The starting design is a nanobody that lies against a RelE/ParE family toxin from a Chloroflexia bacterium, using all three CDR loops and part of its framework.

Target sequence: MQSNIRLIITPDAETDIRDILRYTQEQWGRPQRNAYFAVLKQAARRIQSFPEIGRERESGVREYALRHHVVLYRFEGDTVSILRVMHPRRLRD

Starting nanobody sequence: QVQLQESGGGLVQAGGSLRLSCAASGSISDDSIMTWYRQAPGKQREWVATMLSDGRTNYASSVEGRFTLSRDNAKNTVYLQMNSLKPEDTAVYYCNLEDGTDDYWGQGTQVTVSS

The predicted pose of the binder on its target:
């Protein structure tokens, strides 16, 4: 049995991503929306491959900062759970 | 297309220091993500350190306190200062750049730490 990290996208994170992609398409069109979706997918795969790559924000919650958003996630056991995808200013709260 | 070139590797005694450089042939945005990985013979590639797009850095526990990332945007170069080197740091070190959807890798530089 190979050691594999399971990746879960929570309902909150799915909603965040959907809202981001809708906004992106409205502002810059479908090609930009598709390009940014690829950026978010690549980030999720990078976190899955190296779950400790994000900075620890608080117990168990880590953040992986991208150009326009921060991916909040949890790594516990063999599972990475993407919790939120948020604008950096919202993380100051 | 950006090309990455690592340099600064070599042979050093335990307790010594090396500074690795990762120079880019093209422009690097200051919010790109720069990561160092390493791979010892017969082992899987290991994450070492990342400079995230907000400029903050994060380190693997095995190197924290000993290794430091820095960036010189005028030279399109990222550095990994490696202090208090140990034989277990022996590996080929690879630089990775993520810039938007683009994902670039260097060819690697060998670091060998003798006891």
């Amino acid at each position: 049995m190979q050691s594999n990290i399971r990746l879960i996208i929570t309902p909150d994170a799915e909603t965040d991503i959907r809202d981001i992609l809708r906004y992106t398409q409205e502002q810059w069109g479908r090609p930009q929306r598709n390009a940014y979706f690829a950026v978010l997918k690549q980030a999720a795969r990078r976190i899955q491959s190296f779950p400790e790559i994000g900075r620890e924000r608080e117990s168990g919650v880590r953040e992986y900062a991208l150009r326009h958003h921060v991916v909040l996630y949890r790594f516990e056991g063999d599972t990475v759970s993407i919790l939120r995808v948020m604008h950096p200013r919202r993380l100051r709260d | 297309q950006v090309q990455l070139q690592e340099s600064g590797g070599g042979l050093v005694q335990a307790g010594g220091s090396l500074r690795l450089s990762c120079a880019a042939s093209g422009s690097i945005s200051d919010d790109s993500i720069m990561t160092w990985y390493r791979q010892a013979p017969g082992k899987q590639r290991e994450w070492v350190a990342t400079m995230l797009s907000d400029g903050r850095t994060n380190y693997a526990s095995s190197v924290e306190g000993r290794f430091t990332l820095s960036r010189d945007n005028a030279k399109n170069t990222v550095y990994l200062q490696m202090n208090s080197l140990k034989p277990e740091d022996t590996a080929v070190y690879y630089c990775n750049l993520e810039d938007g959807t683009d994902d670039y890798w260097g060819q690697g530089t060998q670091v060998t730490v003798s006891s």

Residues are numbered sequentially along each chain, without an antibody numbering scheme. Every structure here is predicted, and every binding outcome is computed from those structures rather than measured.

CDR1 meets the target's Arg67 and Tyr64, while CDR2 runs along its Glu52 to Arg55 segment and reaches Glu63. From CDR3, Asn96, Glu98 and Asp103 converge on the target's helical Arg46, joined by framework Tyr37. Framework Trp47 covers the target's Phe50, Glu52 and Ile53. Each variant is compared with the working design, the best one so far.

With T35G, the working design is predicted to be outperformed. The binder's Thr35 only grazes the target's Ile53, and glycine makes no steady contact. Elsewhere, binder Asp30 gains a backbone hydrogen bond to target Arg67, and binder Arg56 no longer sits close to the like charge of target Arg55. Removing the side chain may let its neighbours settle differently. The substitution is kept.

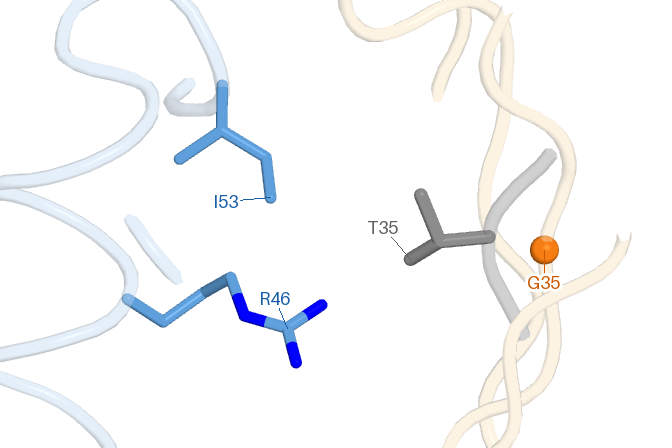
T35G beside the target's Arg46 and Ile53, with the old side chain in gray, the new residue in orange and target residues in blue. In every panel, a dashed line is a polar contact in that particular model; a bond that most other predictions lack is treated as absent in the text.

For D31N, N58Y and G100Y together, the computed verdict is strongly unfavorable. They replace a salt bridge partner of target Arg67, a hydrogen bond donor to the target's Ile53 backbone, and a glycine skimming its Val39 and Gln42. No reliable pose emerges, so the responsibility cannot be divided.

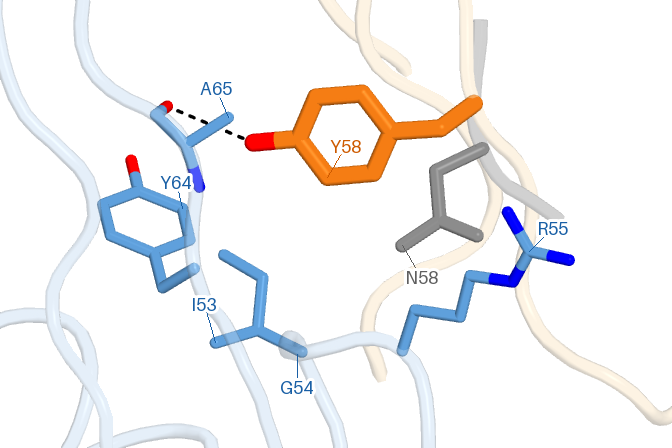
N58Y with the target's Ile53, Gly54, Arg55, Tyr64 and Ala65.

The binder bearing L52F is predicted to hold the target better than the working design. Here in CDR2, leucine rests only on the target's Ala65, whereas phenylalanine also reaches Ile53, Arg55 and Tyr64. The broad ring appears to fill this surface more completely. Binder Arg56 returns to target Arg55 and regains its salt bridge with Glu63, although binder Asp30 loses its hydrogen bond. Phe52 is carried forward.

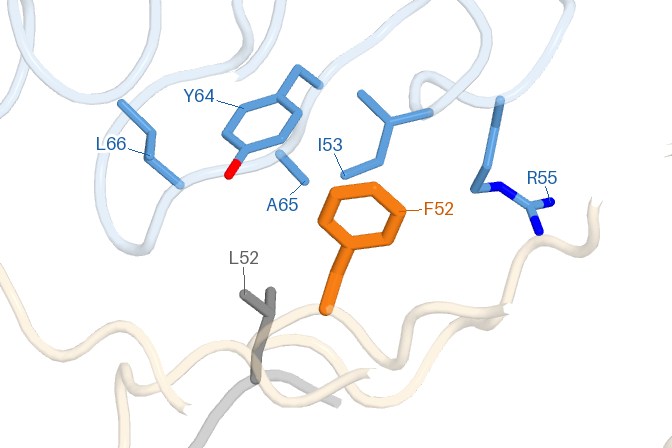
L52F among the target's Ile53, Arg55, Tyr64, Ala65 and Leu66.

Given T101N, the binder is expected to bind about as well as before. Threonine in CDR3 lies against the target's helical Ala38 and Val39, and asparagine retains only Ala38, suggesting some tolerance here. The working design keeps threonine.

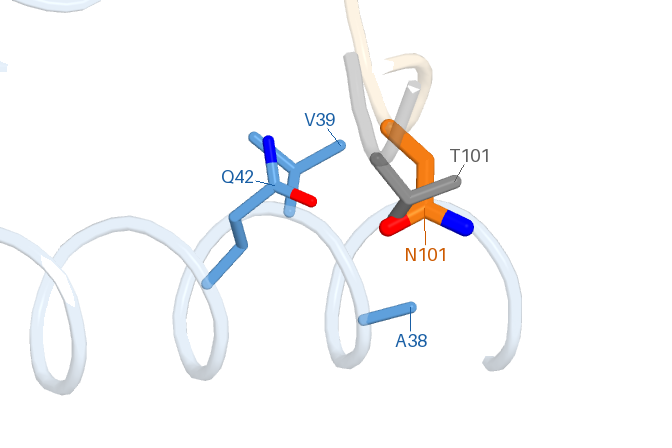
T101N near the target's Ala38, Val39 and Gln42.

If you make E98H, predicted binding drops sharply. The binder's glutamate forms a salt bridge with target Arg46 and hydrogen bonds with Gln42 and Tyr64. Histidine merely leans on Gln42 and Arg46, and binder Asn96 loses its own bond to Arg46. A bulky, largely neutral ring seems a poor fit for this polar network.

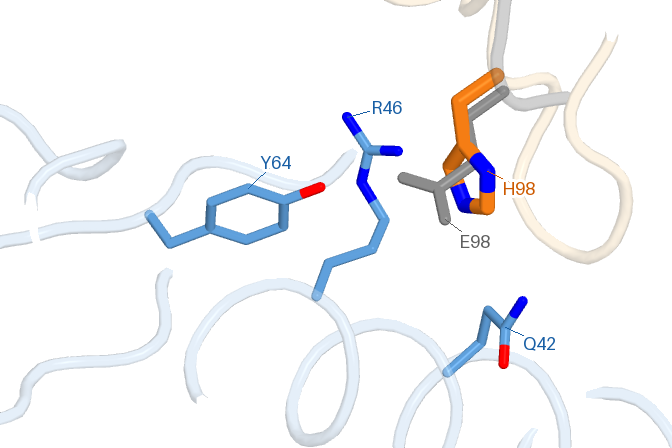
E98H with the target's Gln42, Arg46 and Tyr64.

Against a variant with T50I, S53G and N58G, the working design remains by far the better predicted binder. The new Ile50 contacts the target's Ile53 and Tyr64, and the binder's Gly53 forms a backbone hydrogen bond with target Ala65. However, Gly58 gives up asparagine's bonds to the target backbone, and binder Thr57 loses its bond to Arg55. These losses may outweigh the gains.

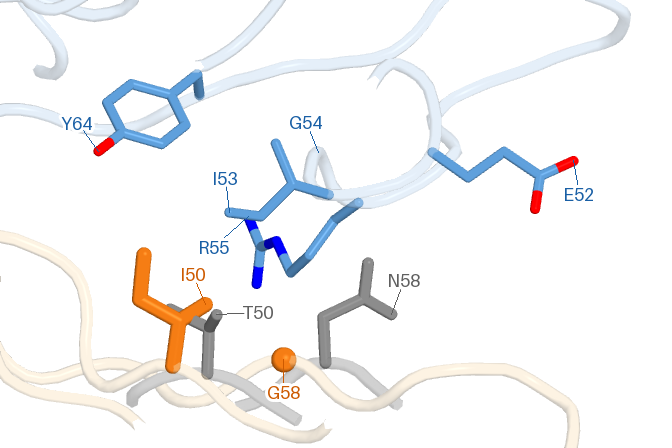
N58G and T50I beside the target's Glu52 to Arg55 segment and Tyr64.

The computed verdict on I33V, T57R and D103Y is strongly unfavorable. The shorter valine no longer reaches target Tyr64, arginine loses the backbone hydrogen bond to target Arg55, and tyrosine exchanges a salt bridge with target Arg46 for packing on Arg46 and Gln42. With three sites disturbed, no single cause can be assigned.

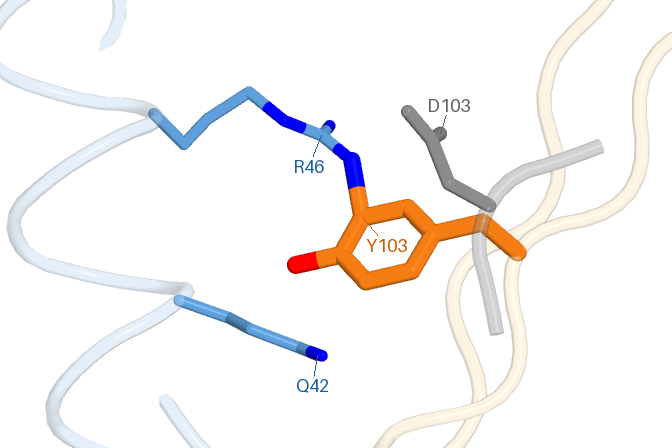
D103Y near the target's Gln42 and Arg46.

A binder carrying G100V is modelled as binding less well than the working design. Like glycine, valine only brushes the target's Val39 and Gln42, so the contacts do not explain the decline. CDR3 may need glycine's backbone freedom.

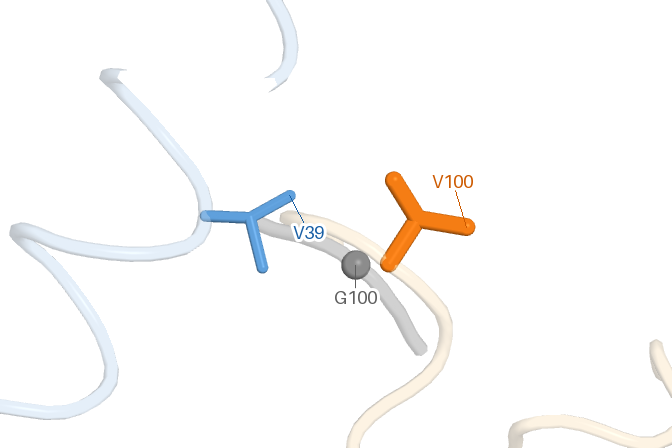
G100V beside the target's Val39.

Given F52L, D54Y and D103P, the binder is expected to bind much worse. The variant removes the ring at position 52 and a salt bridge to target Arg46, while enlarging a residue at the edge of target Ala65. Its placement is too uncertain to interpret further.

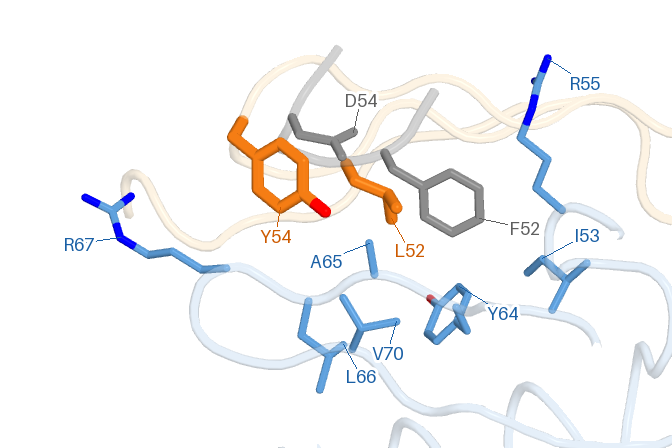
F52L and D54Y with the target's Ile53, Arg55 and Tyr64 to Arg67.

Make G100F, and predicted binding goes down. Phenylalanine does reach the target's Ala35 and Val39, but the binder's neighbouring Thr101 leaves Ala38 and Val39. As with valine, a side chain here may disturb the loop, even when it finds contacts of its own.

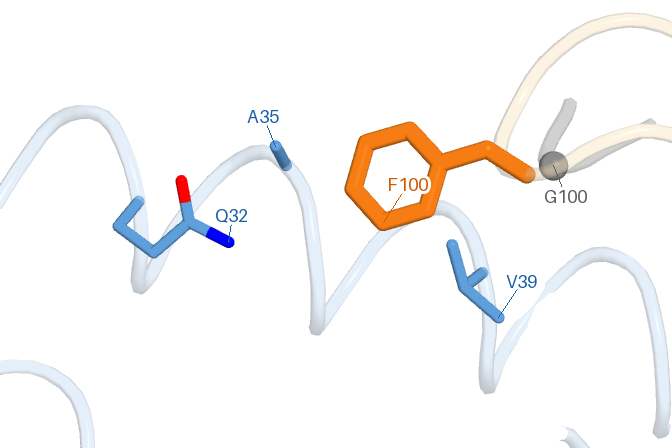
G100F near the target's Gln32, Ala35 and Val39.

With N58Y, T101S and D103S, the variant falls far behind the working design in prediction. It replaces side chains that bond to the target's Ile53 and Gly54 backbone, cover its Ala38 and Val39, and pair with its Arg46. No dependable pose is found, leaving their separate effects unknown.

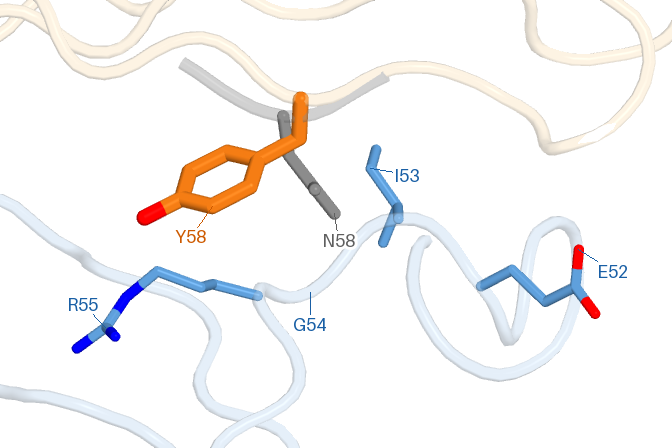
N58Y along the target's Glu52, Ile53, Gly54 and Arg55.

For N58G alone, the computed verdict is strongly unfavorable. Asparagine bonds to the backbone of target Ile53 and Gly54 and lies against Arg55, while glycine makes no lasting contact. The binder's Phe52 and Thr57 also lose their hold on Arg55. The small amide therefore appears to fix CDR2 against the target loop.

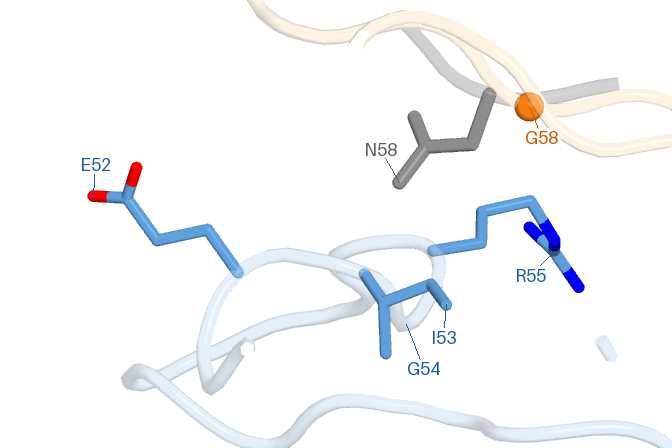
N58G along the target's Glu52, Ile53, Gly54 and Arg55.

The binder bearing D31V, D54P and E98G is predicted to bind worse than the working design. Valine loses the salt bridge to target Arg67, proline leaves target Ala65, and glycine gives up the bonds to target Gln42, Arg46 and Tyr64. Meanwhile binder Asp30 takes over at Arg67, and the backbone of binder Gly100 bonds to Gln42. This compensation, or glycine's lack of bulk, may explain why the decline is smaller than with E98H.

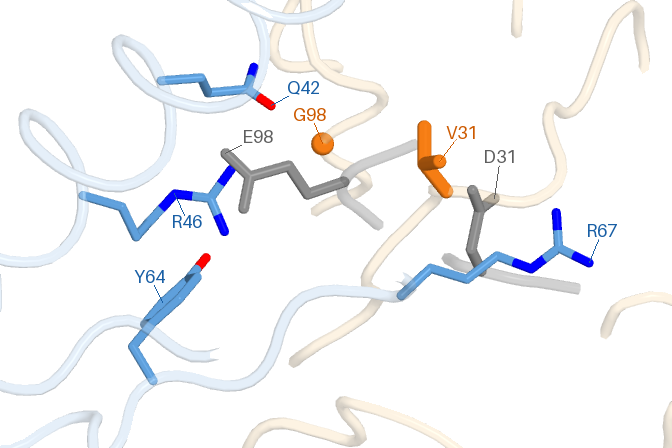
E98G and D31V with the target's Gln42, Arg46, Tyr64 and Arg67.

Given S32A, D99T and T101P, the binder is expected to bind better. Binder positions 32 and 99 make no steady target contact before or after, and proline keeps threonine's contacts with target Ala38 and Val39. The salt bridge to target Arg67 passes from binder Asp31 to Asp30. Proline might stiffen CDR3, but the contacts do not clearly explain the gain, and no substitution can be credited alone. All three enter the working design.

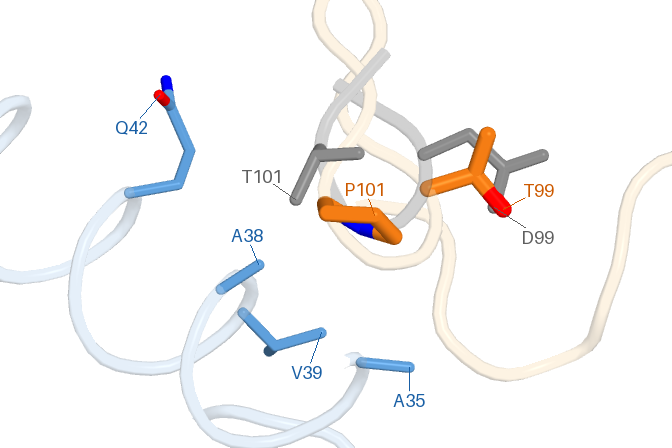
T101P and D99T near the target's Ala35, Ala38, Val39 and Gln42.

If you make F52M, predicted binding falls steeply. Methionine still touches the target's Tyr64 and Ala65 but misses Arg55, and the binder's Ile33, Arg56 and Asn58 each lose a contact. Together with the leucine comparison, this suggests that the position needs a ring's shape as well as hydrophobicity.

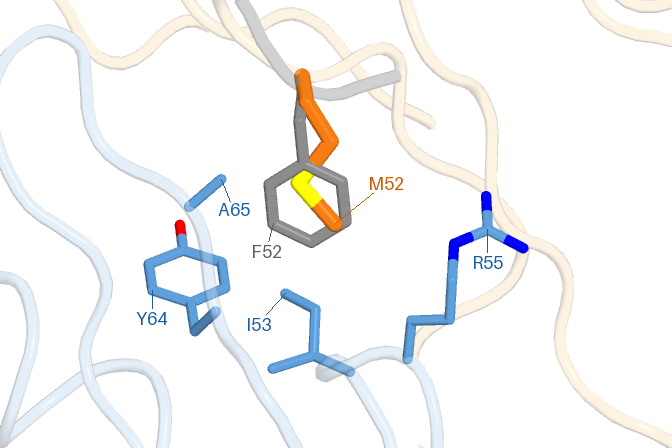
F52M among the target's Ile53, Arg55, Tyr64 and Ala65.

Against R56I, the working design is predicted to be much the better binder. Isoleucine still rests on target Arg55 and removes the pairing of like charges, but it forfeits the salt bridge to target Glu63. The binder's Phe52 and Thr57 also lose contact with Arg55. The bridge seems worth more than relief from repulsion.

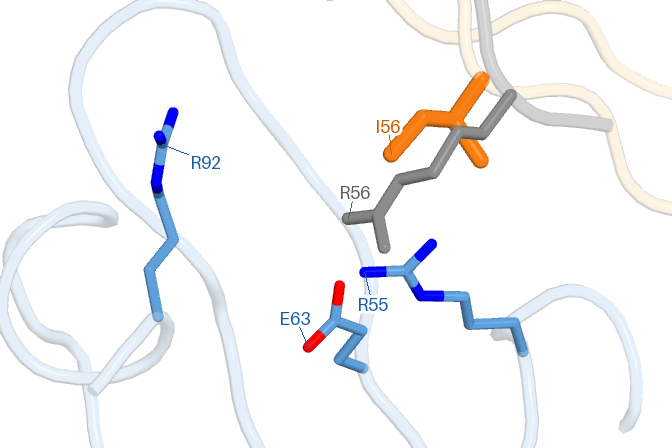
R56I with the target's Arg55, Glu63 and Arg92.

The computed verdict on R56F is strongly unfavorable. The ring lies on target Arg55 but cannot pair with Glu63, and binder Phe52 again leaves Arg55. The salt bridge to target Arg67 shifts back to binder Asp31. Aromatic packing appears no more able than aliphatic packing to replace the charge.

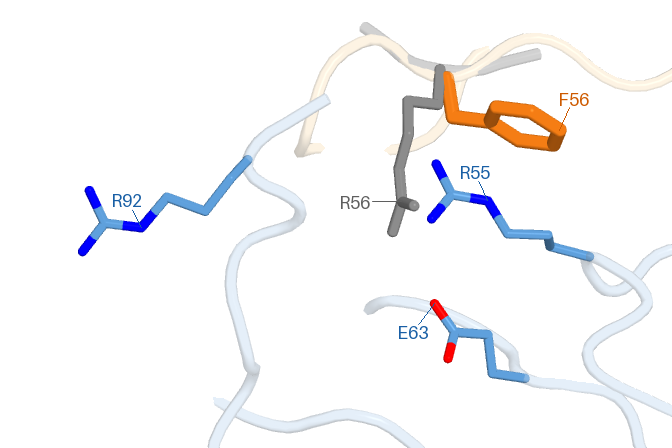
R56F with the target's Arg55, Glu63 and Arg92.

The variant bearing D30S, R56P and P101L is modelled as binding far worse than the working design. It removes the partners of target Arg67 and Glu63 and alters the residue facing Ala38 and Val39. No trustworthy pose results, although the decline agrees with the other replacements of binder Arg56.

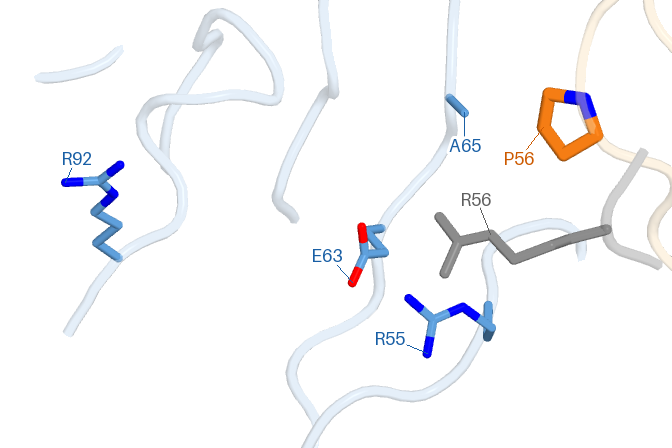
R56P with the target's Arg55, Glu63, Ala65 and Arg92.

Given I33E, the binder is expected to bind much worse. Isoleucine in CDR1 sits against the target's Tyr64, and with glutamate the complex has no well-defined pose. A plausible reason is the cost of burying a charge at a nonpolar contact.

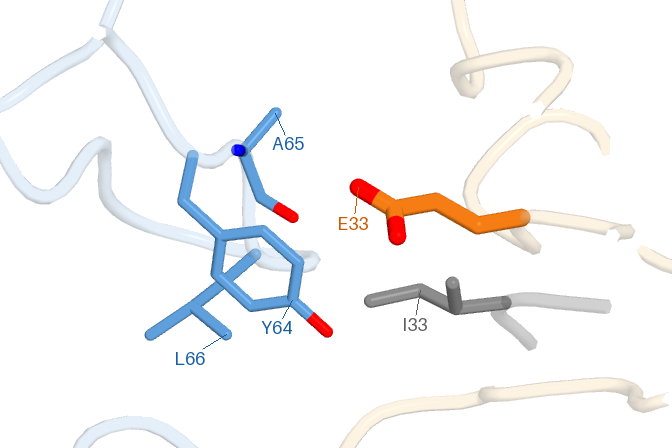
I33E beside the target's Tyr64, Ala65 and Leu66.

The best design overall carries T35G, L52F, S32A, D99T and T101P. It has a confidently modelled interface and is predicted to bind far better than the starting nanobody.

Final sequence: QVQLQESGGGLVQAGGSLRLSCAASGSISDDAIMGWYRQAPGKQREWVATMFSDGRTNYASSVEGRFTLSRDNAKNTVYLQMNSLKPEDTAVYYCNLETGPDDYWGQGTQVTVSS

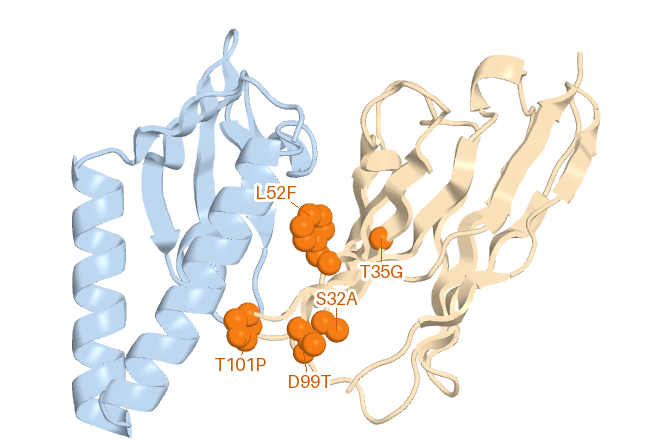
The final complex, with the target in pale blue, the binder in pale orange and side chains that differ from the start as orange spheres.

For this target, the predictions favor a CDR2 with an aromatic ring at position 52 over the target's Arg55, Tyr64 and Ala65, arginine at 56 to pair with Glu63, and asparagine at 58 to bond to the Glu52 to Gly54 backbone. They favor glutamate at binder position 98, facing target Arg46 alongside the binder's Tyr37, Asn96 and Asp103, and nonpolar isoleucine at 33 against target Tyr64. An aspartate at binder position 30 or 31 meets target Arg67, and the untested framework Trp47 covers the patch around target Phe50. Glycine is preferred at binder positions 35 and 100, while 101 is more accommodating. The changes to avoid are adding bulk at 100, placing an acid at 33, removing the ring at 52, and trading the charged or hydrogen-bonding groups at 56, 58 and 98 for packing alone or for empty space.